Client: My target is a nucleoside-triphosphatase from Algoriphagus: MGTDKSLRVVILTGEKRAGKTTWLQKHKSDSAGFLSPFILEKRNFLLIPNQIAIPMEELGGSLKVGKYSFSNQSFERVESHVRNQFDEPELIFDEIGPLEFKGEGFAELLRYTLQNYSGKLVIVLRSGIVEEAIETFQLDRFPLTVIDFEQLKNSDETDLNF

The starting nanobody is: QVQLVESGGGLVQAGGSLRLSCVVSGSTIIGNTVGWYRQAPGKQRELVAAIIINDIAVYVDSVKGRFTISKDNAKKTVYLQMNSLKPEDTADYFCNLRLPSPPREYVWGQGTQVTVSS

Co-folded model of the target and the binder:
């Protein structure tokens, strides 16, 4: 008993529009998980390494505040993709934010991943919400590293190590 | 002035193939995001495929494995090879280029019609 889970959590944090997703597209496109790049006119989920783009829907007019669009096939498609990647050494969730703190979006996927995945989980967060994310998902129960994107961008480091 | 001119559309039977071309004038395509959108009658315009940073090709789920985007930087031409065409691929296909300088406008071609009959 007492054997550690091999799950390691890395938080990649930085300011809004600091270039985190662009850096991940350049350096981690062969990894697993999803990114959220702006492609042409729309933000997308980009499933990696497959390079499948899922344009985010701009839906008002769902039940309350666009909840129909958030419970749509887009989130389910991303979840299906990620759940088939638990044998990969690294998963990238770009990005997690306030929607997930309310139990929406990828919150259930993230909780499932924390329970069942045994590799390196990279969670991309804007600066200013890191402590709330750690508290909400109790990320400090795992080996946890917080990487400031400004330091990463200015180094030759391409591995998101602890 | 940046202009995009599409060609290669037409009528094809289901299961067939077409190759679309988009010739760009007035700008380089090196380092710029270029791509293809389509619009079926009564539908919103949707992304099909794009070449993004590091010349990585990306595709929407419905065309992955059937369509291939490519480019020739010297000819300033973007291509879309469409195989295993289905009736639901019927649409006007538009080439698009994202300009790098503010206000970061998008340049569209006039489109080329693809019709896939059953």
């Amino acid at each position: 008993m007492g054997t550690d889970k091999s799950l390691r959590v890395v938080i990649l944090t930085g300011e809004k529009r600091a270039g985190k997703t662009t850096w991940l597209q350049k350096h981690k496109s062969d990894s697993a998980g999803f990114l959220s790049p702006f492609i042409l006119e729309k933000r997308n989920f980009l499933l990696i390494p497959n390079q499948i783009a899922i344009p985010m829907e701009e839906l008002g007019g769902s039940l309350k505040v666009g909840k129909y669009s958030f419970s749509n096939q887009s989130f389910e498609r991303v979840e299906s993709h990620v759940r088939n990647q638990f044998d990969e050494p690294e998963l990238i969730f770009d990005e997690i934010g306030p929607l997930e703190f309310k139990g929406e979006g990828f919150a259930e996927l993230l909780r499932y991943t924390l329970q069942n995945y045994s590799g390196k989980l990279v969670i991309v967060l804007r600066s200013g919400i890191v402590e709330e994310a750690i508290e909400t998902f109790q990320l400090d129960r795992f080996p946890l590293t917080v990487i400031d994107f400004e330091q990463l961008k200015n180094s030759d480091e391409t591995d998101l190590n602890f | 002035q940046v202009q995009l001119v599409e060609s290669g559309g037409g009528l094809v039977q289901a299961g067939g193939s077409l190759r679309l071309s988009c010739v760009v004038s007035g700008s380089t395509i090196i380092g710029n995001t270029v791509g293809w959108y389509r619009q079926a009658p009564g539908k919103q315009r949707e992304l099909v495929a794009a070449i993004i940073i590091n010349d990585i090709a990306v595709y929407v789920d419905s065309v992955k494995g059937r369509f291939t985007i490519s480019k020739d930087n010297a000819k300033k031409t973007v291509y879309l090879q469409m195989n295993s065409l289905k009736p639901e691929d019927t649409a006007d296909y538009f080439c698009n280029l994202r300009l790098p300088s503010p206000p970061r406008e998008y340049v569209w071609g006039q489109g080329t019609q693809v019709t896939v009959s059953s």

Where does it sit?

Consultant: Numbering sequentially along each chain, it covers the target loop from Phe38 to Glu41 and the strands bearing Leu46 and Gln51 to Ala53, with helical Gln25 and Arg77 at the edges. Both its framework and its CDR loops take part. Every structure and binding outcome here is predicted, and none is measured.

Client: With that as the baseline, what does the replacement Ile53Pro do?

Consultant: It gives a better predicted binder and becomes the baseline. In CDR2, Ile53 rests against target Gln25, whereas proline has no lasting contact. Binder Tyr37 also loses its hydrogen bond to the target Glu41 backbone, so the contacts don't explain the gain.

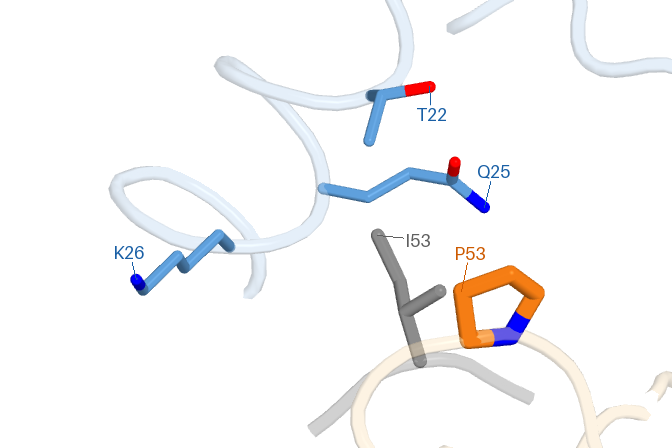
Ile53Pro near target Thr22, Gln25 and Lys26, with the old side chain gray, the new one orange and target residues blue. These views use one predicted model apiece and draw its polar contacts as dashes; only those that persist from model to model count as bonds in the text.

Client: And Tyr106Arg, in CDR3?

Consultant: That ranks far lower, so the baseline stands. Tyrosine lies against target Leu40 and Glu41, while the arginine variant cannot be placed reliably. A long, positive side chain may suit this loop poorly, perhaps because target Lys42 is close.

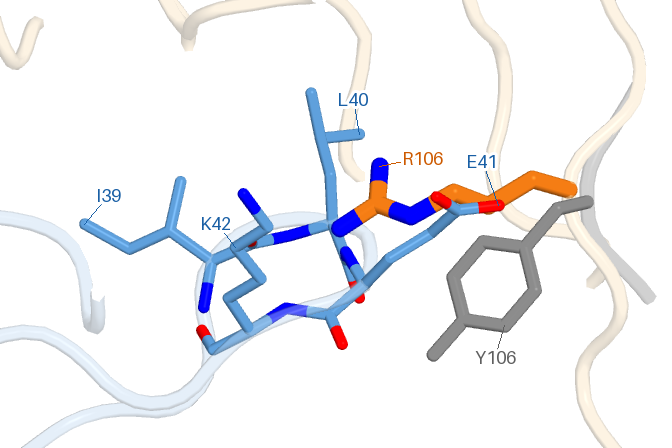
Tyr106Arg laid onto the earlier pose, with target Ile39, Leu40, Glu41 and Lys42.

Client: What about Thr33Gln, in CDR1?

Consultant: It is computed to be favorable and joins the baseline. Threonine leans on target Leu40, whereas glutamine hydrogen-bonds to the backbone of target Phe38 and Leu40. Its longer reach and amide tip probably let it satisfy the loop's exposed peptide groups. Binder Tyr37 also regains its bond to target Glu41 and settles against that residue, while binder Ala50 meets target Leu40.

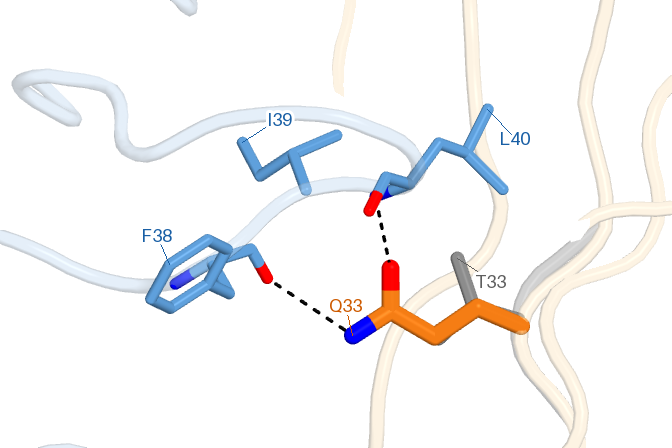
Thr33Gln beside target Phe38, Ile39 and Leu40.

Client: How does Ala50Ser fare?

Consultant: It is a much poorer predicted binder, and alanine stays. Either residue at this CDR2 position touches target Leu40, so the contacts alone don't explain the drop. One possibility is that a hydroxyl pressed against leucine gives up water without finding a new partner.

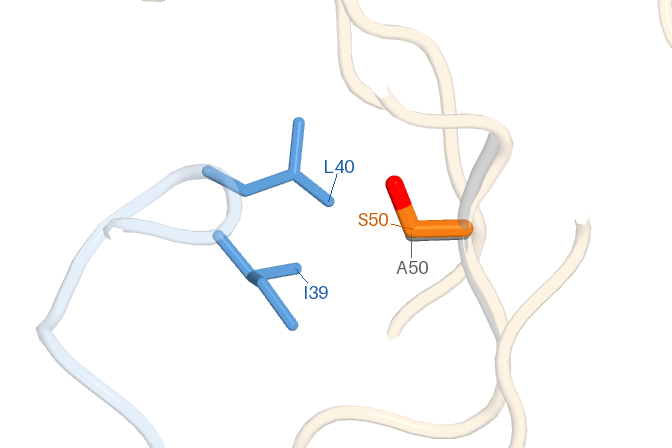
Ala50Ser beside target Ile39 and Leu40.

Client: What happens with Val58Asp?

Consultant: The design ranks far lower and is set aside. In CDR2, valine nestles against target Ile39, Leu46 and Ala53; with aspartate, no dependable complex emerges. Burying a charge in that hydrophobic patch is likely to be costly.

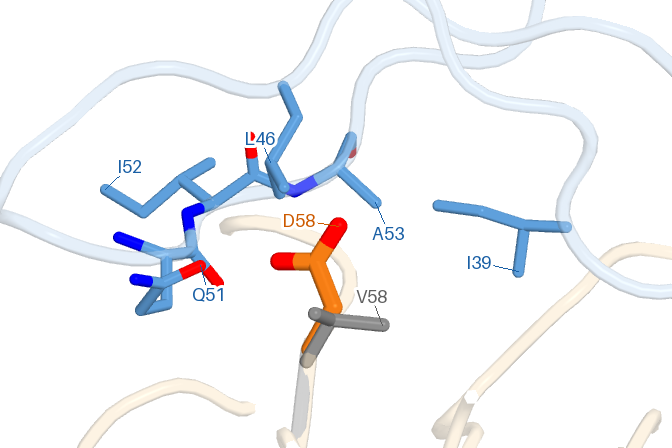
Val58Asp laid onto the earlier pose, with target Ile39, Leu46, Gln51, Ile52 and Ala53.

Client: And Pro53Ala+Val58Phe together?

Consultant: The pair is computed to be strongly unfavorable, and neither is kept. Binder Pro53 only grazes target Thr22 and Gln25, while Val58 sits on the hydrophobic patch. The variant's placement is too uncertain to read contacts from. Phenylalanine may be too bulky there, but this round cannot separate the replacements.

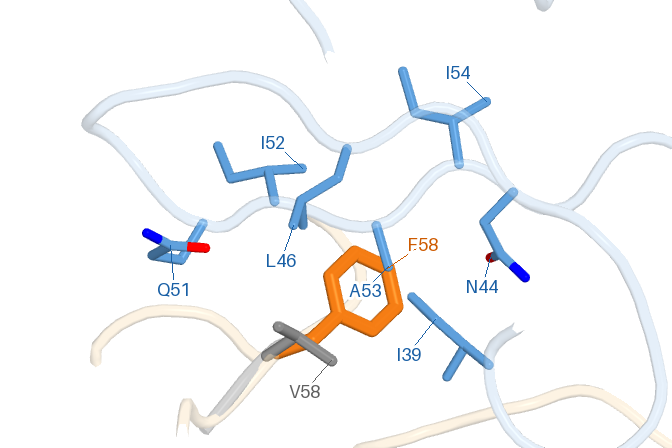
Val58Phe laid onto the earlier pose, with target residues including Ile39, Leu46 and Ala53.

Client: What does Tyr59Ala do?

Consultant: It ranks about the same, so the baseline keeps tyrosine. Both residues bond through their backbone to that of target Gln51 and Ala53, a pairing that apparently doesn't need the ring. Binder Val60 gains contact with target Pro55, and binder Lys64 bonds to the target Gln51 backbone, without evident benefit.

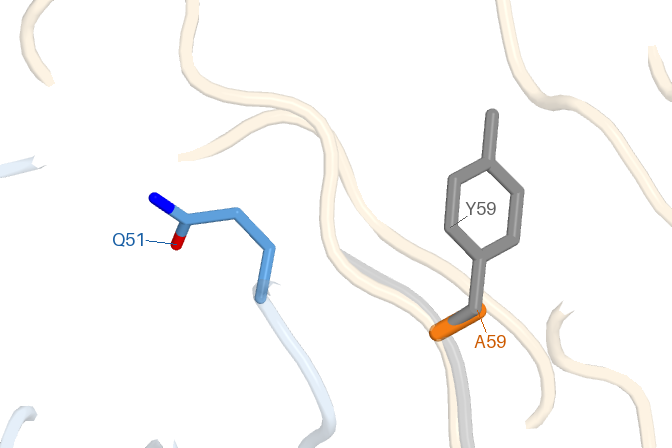
Tyr59Ala beside target Gln51.

Client: How about Ile30Ser+Tyr106Asn?

Consultant: This is a better predicted binder, and both enter the baseline. Position 30, in CDR1, has no persistent target contact before or after. At 106, a ring lying on target Leu40 and Glu41 gives way to an asparagine hydrogen-bonded to the Leu40 backbone. A compact amide plausibly suits this loop, though neither replacement can take the credit alone.

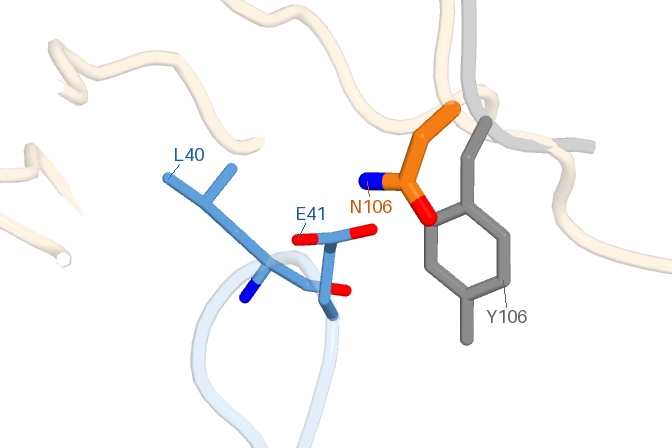
Tyr106Asn beside target Leu40 and Glu41.

Client: What comes of Ile56Leu?

Consultant: Its rank is essentially unchanged, and isoleucine stays. This CDR2 side chain trades contact with target Gln25 and Gln51 for contact with Ser29. The two similarly sized hydrocarbons seem to serve equally on this polar rim.

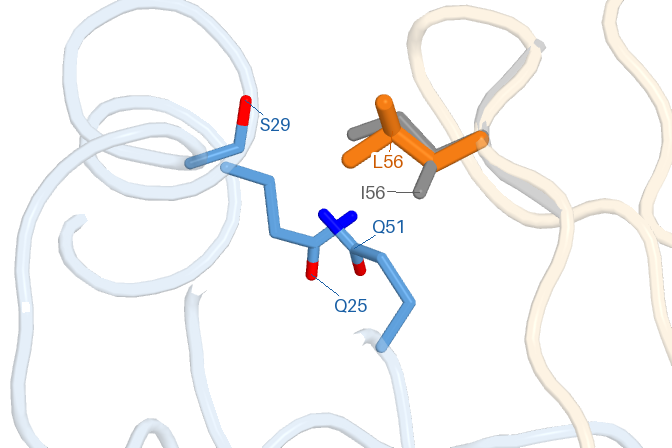
Ile56Leu among target Gln25, Ser29 and Gln51.

Client: And Gln33Tyr+Tyr59Phe?

Consultant: That makes a far poorer predicted binder, so the baseline holds. Gln33 bonds to the backbone of target Phe38 and Leu40, and Tyr59 pairs with the target strand, but the variant finds no convincing position. Since 59 tolerates alanine, I suspect that a bulky tyrosine cannot stand in for the amide at 33, although this round doesn't isolate it.

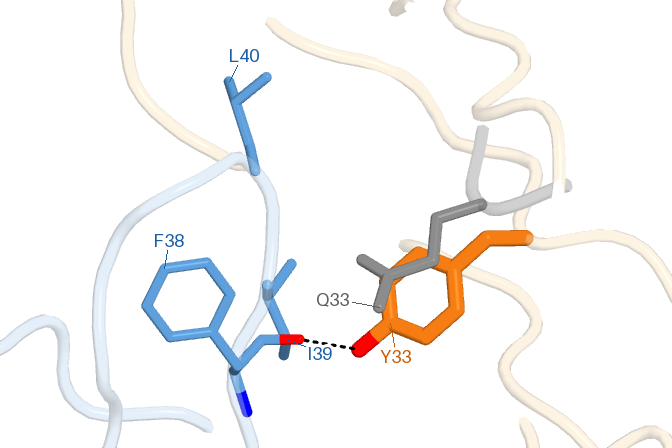
Gln33Tyr beside target Phe38, Ile39 and Leu40.

Client: What about Arg104Gly, in CDR3?

Consultant: It is computed to be roughly neutral and isn't adopted. Neither residue holds a contact with the target, which may be why removing a large, charged side chain matters so little.

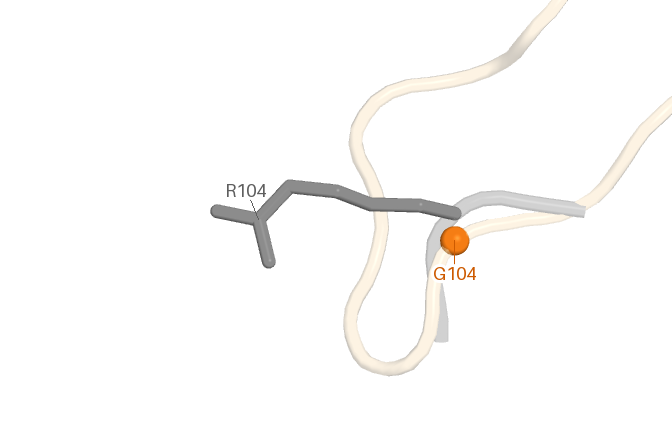
Arg104Gly, with no target residue close enough to be drawn.

Client: How does Tyr59Thr compare?

Consultant: It ranks about level with the baseline, which stays as it is. Threonine preserves the backbone pairing with target Gln51 and Ala53. As with alanine, the main chain appears to do the work.

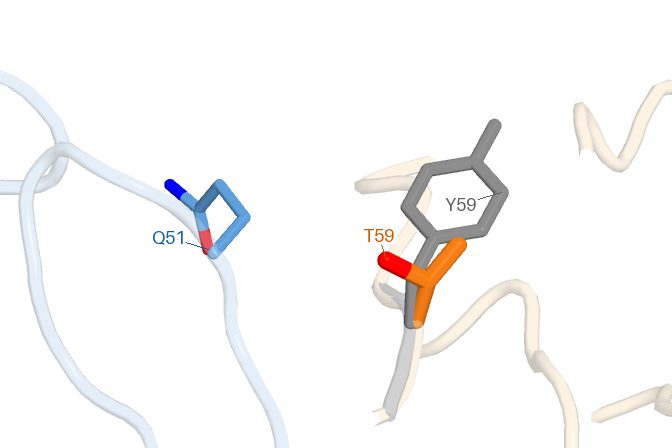
Tyr59Thr beside target Gln51.

Client: And Val58Ser?

Consultant: Serine is computed to be highly unfavorable, so valine remains. Valine fits against target Ile39, Leu46, Gln51 and Ala53, while the variant has no trustworthy placement. Serine is uncharged, so charge alone cannot account for the losses at this position. Alongside aspartate and, less cleanly, phenylalanine, it suggests a need for a modestly sized hydrophobic side chain.

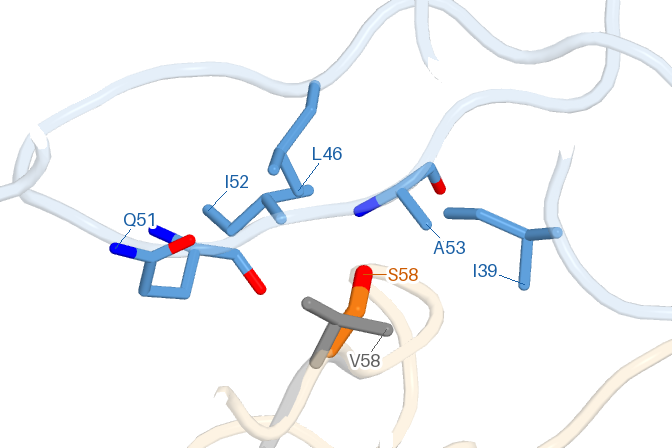
Val58Ser laid onto the earlier pose, with target Ile39, Leu46, Gln51, Ile52 and Ala53.

Client: What does Asn54Gly do?

Consultant: It is a comparable predicted binder and isn't carried forward. In CDR2, asparagine rests on target Lys26, which glycine only brushes. Binder Ile52 gains contact with target Gln25, possibly offsetting the loss.

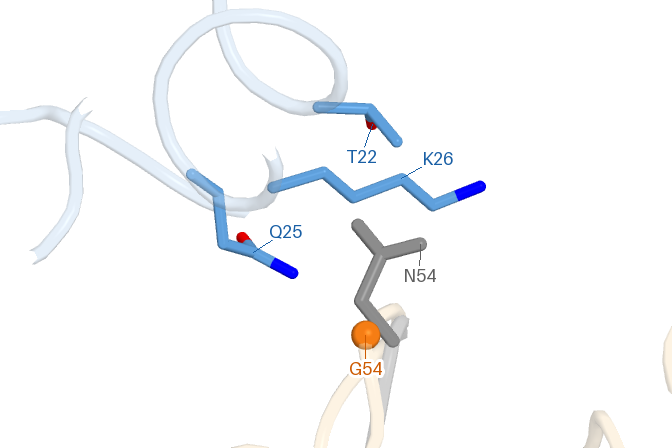
Asn54Gly near target Thr22, Gln25 and Lys26.

Client: And Ile56Leu+Ser101Asp?

Consultant: The pair ranks about the same, leaving the baseline in place. Leucine here keeps isoleucine's contact with target Gln51 but loses Gln25. Position 101, in CDR3, has no stable target contact as serine or aspartate, so the added charge probably faces solvent.

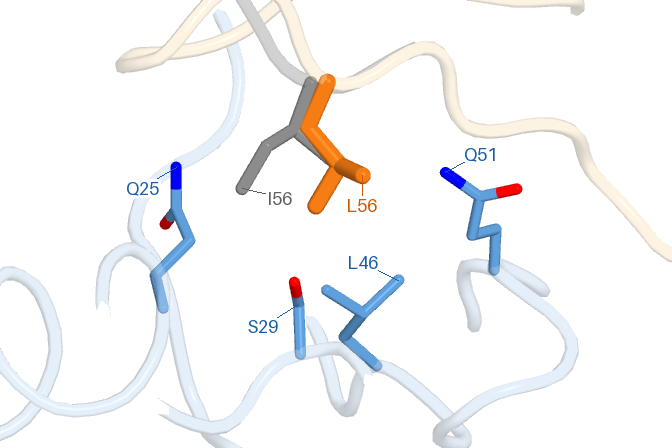
Ile56Leu among target Gln25, Ser29, Leu46 and Gln51.

Client: Which design comes out best overall?

Consultant: The one carrying Ile30Ser+Thr33Gln+Ile53Pro+Tyr106Asn. It ranks far higher than the start, and its interface is predicted with confidence.

Its sequence is: QVQLVESGGGLVQAGGSLRLSCVVSGSTISGNQVGWYRQAPGKQRELVAAIIPNDIAVYVDSVKGRFTISKDNAKKTVYLQMNSLKPEDTADYFCNLRLPSPPRENVWGQGTQVTVSS

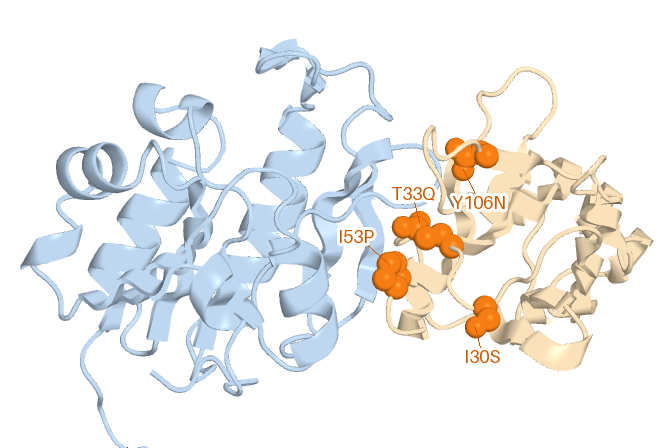
The whole final complex, with the target pale blue, the binder pale orange and the side chains that differ from the start as orange spheres.

Client: So what does this target want from a binder?

Consultant: The predictions favor hydrogen bonds to the backbone of the target's Phe38 to Glu41 loop. Binder Gln33 is the clearest case, joined in the final model by Tyr37, Arg98 and Asn106, though the evidence for Asn106 comes from a paired replacement. They also favor compact hydrophobic side chains, with binder Ala50 against target Leu40 and binder Val58 on the patch of target Ile39, Leu46 and Ala53.

Binder position 59 pairs with the target strand through its backbone and accepts tyrosine, alanine or threonine. Framework Arg45 and Asp61 form salt bridges with target Glu41 and Arg77 respectively, though no round tests them. Binder positions 54, 56, 101 and 104 tolerate the replacements tried.

The predictions argue against serine at 50, polar or charged residues at 58 and arginine at 106. Less certainly, because they come in paired replacements, large aromatic rings at 33 and 58 also look best avoided.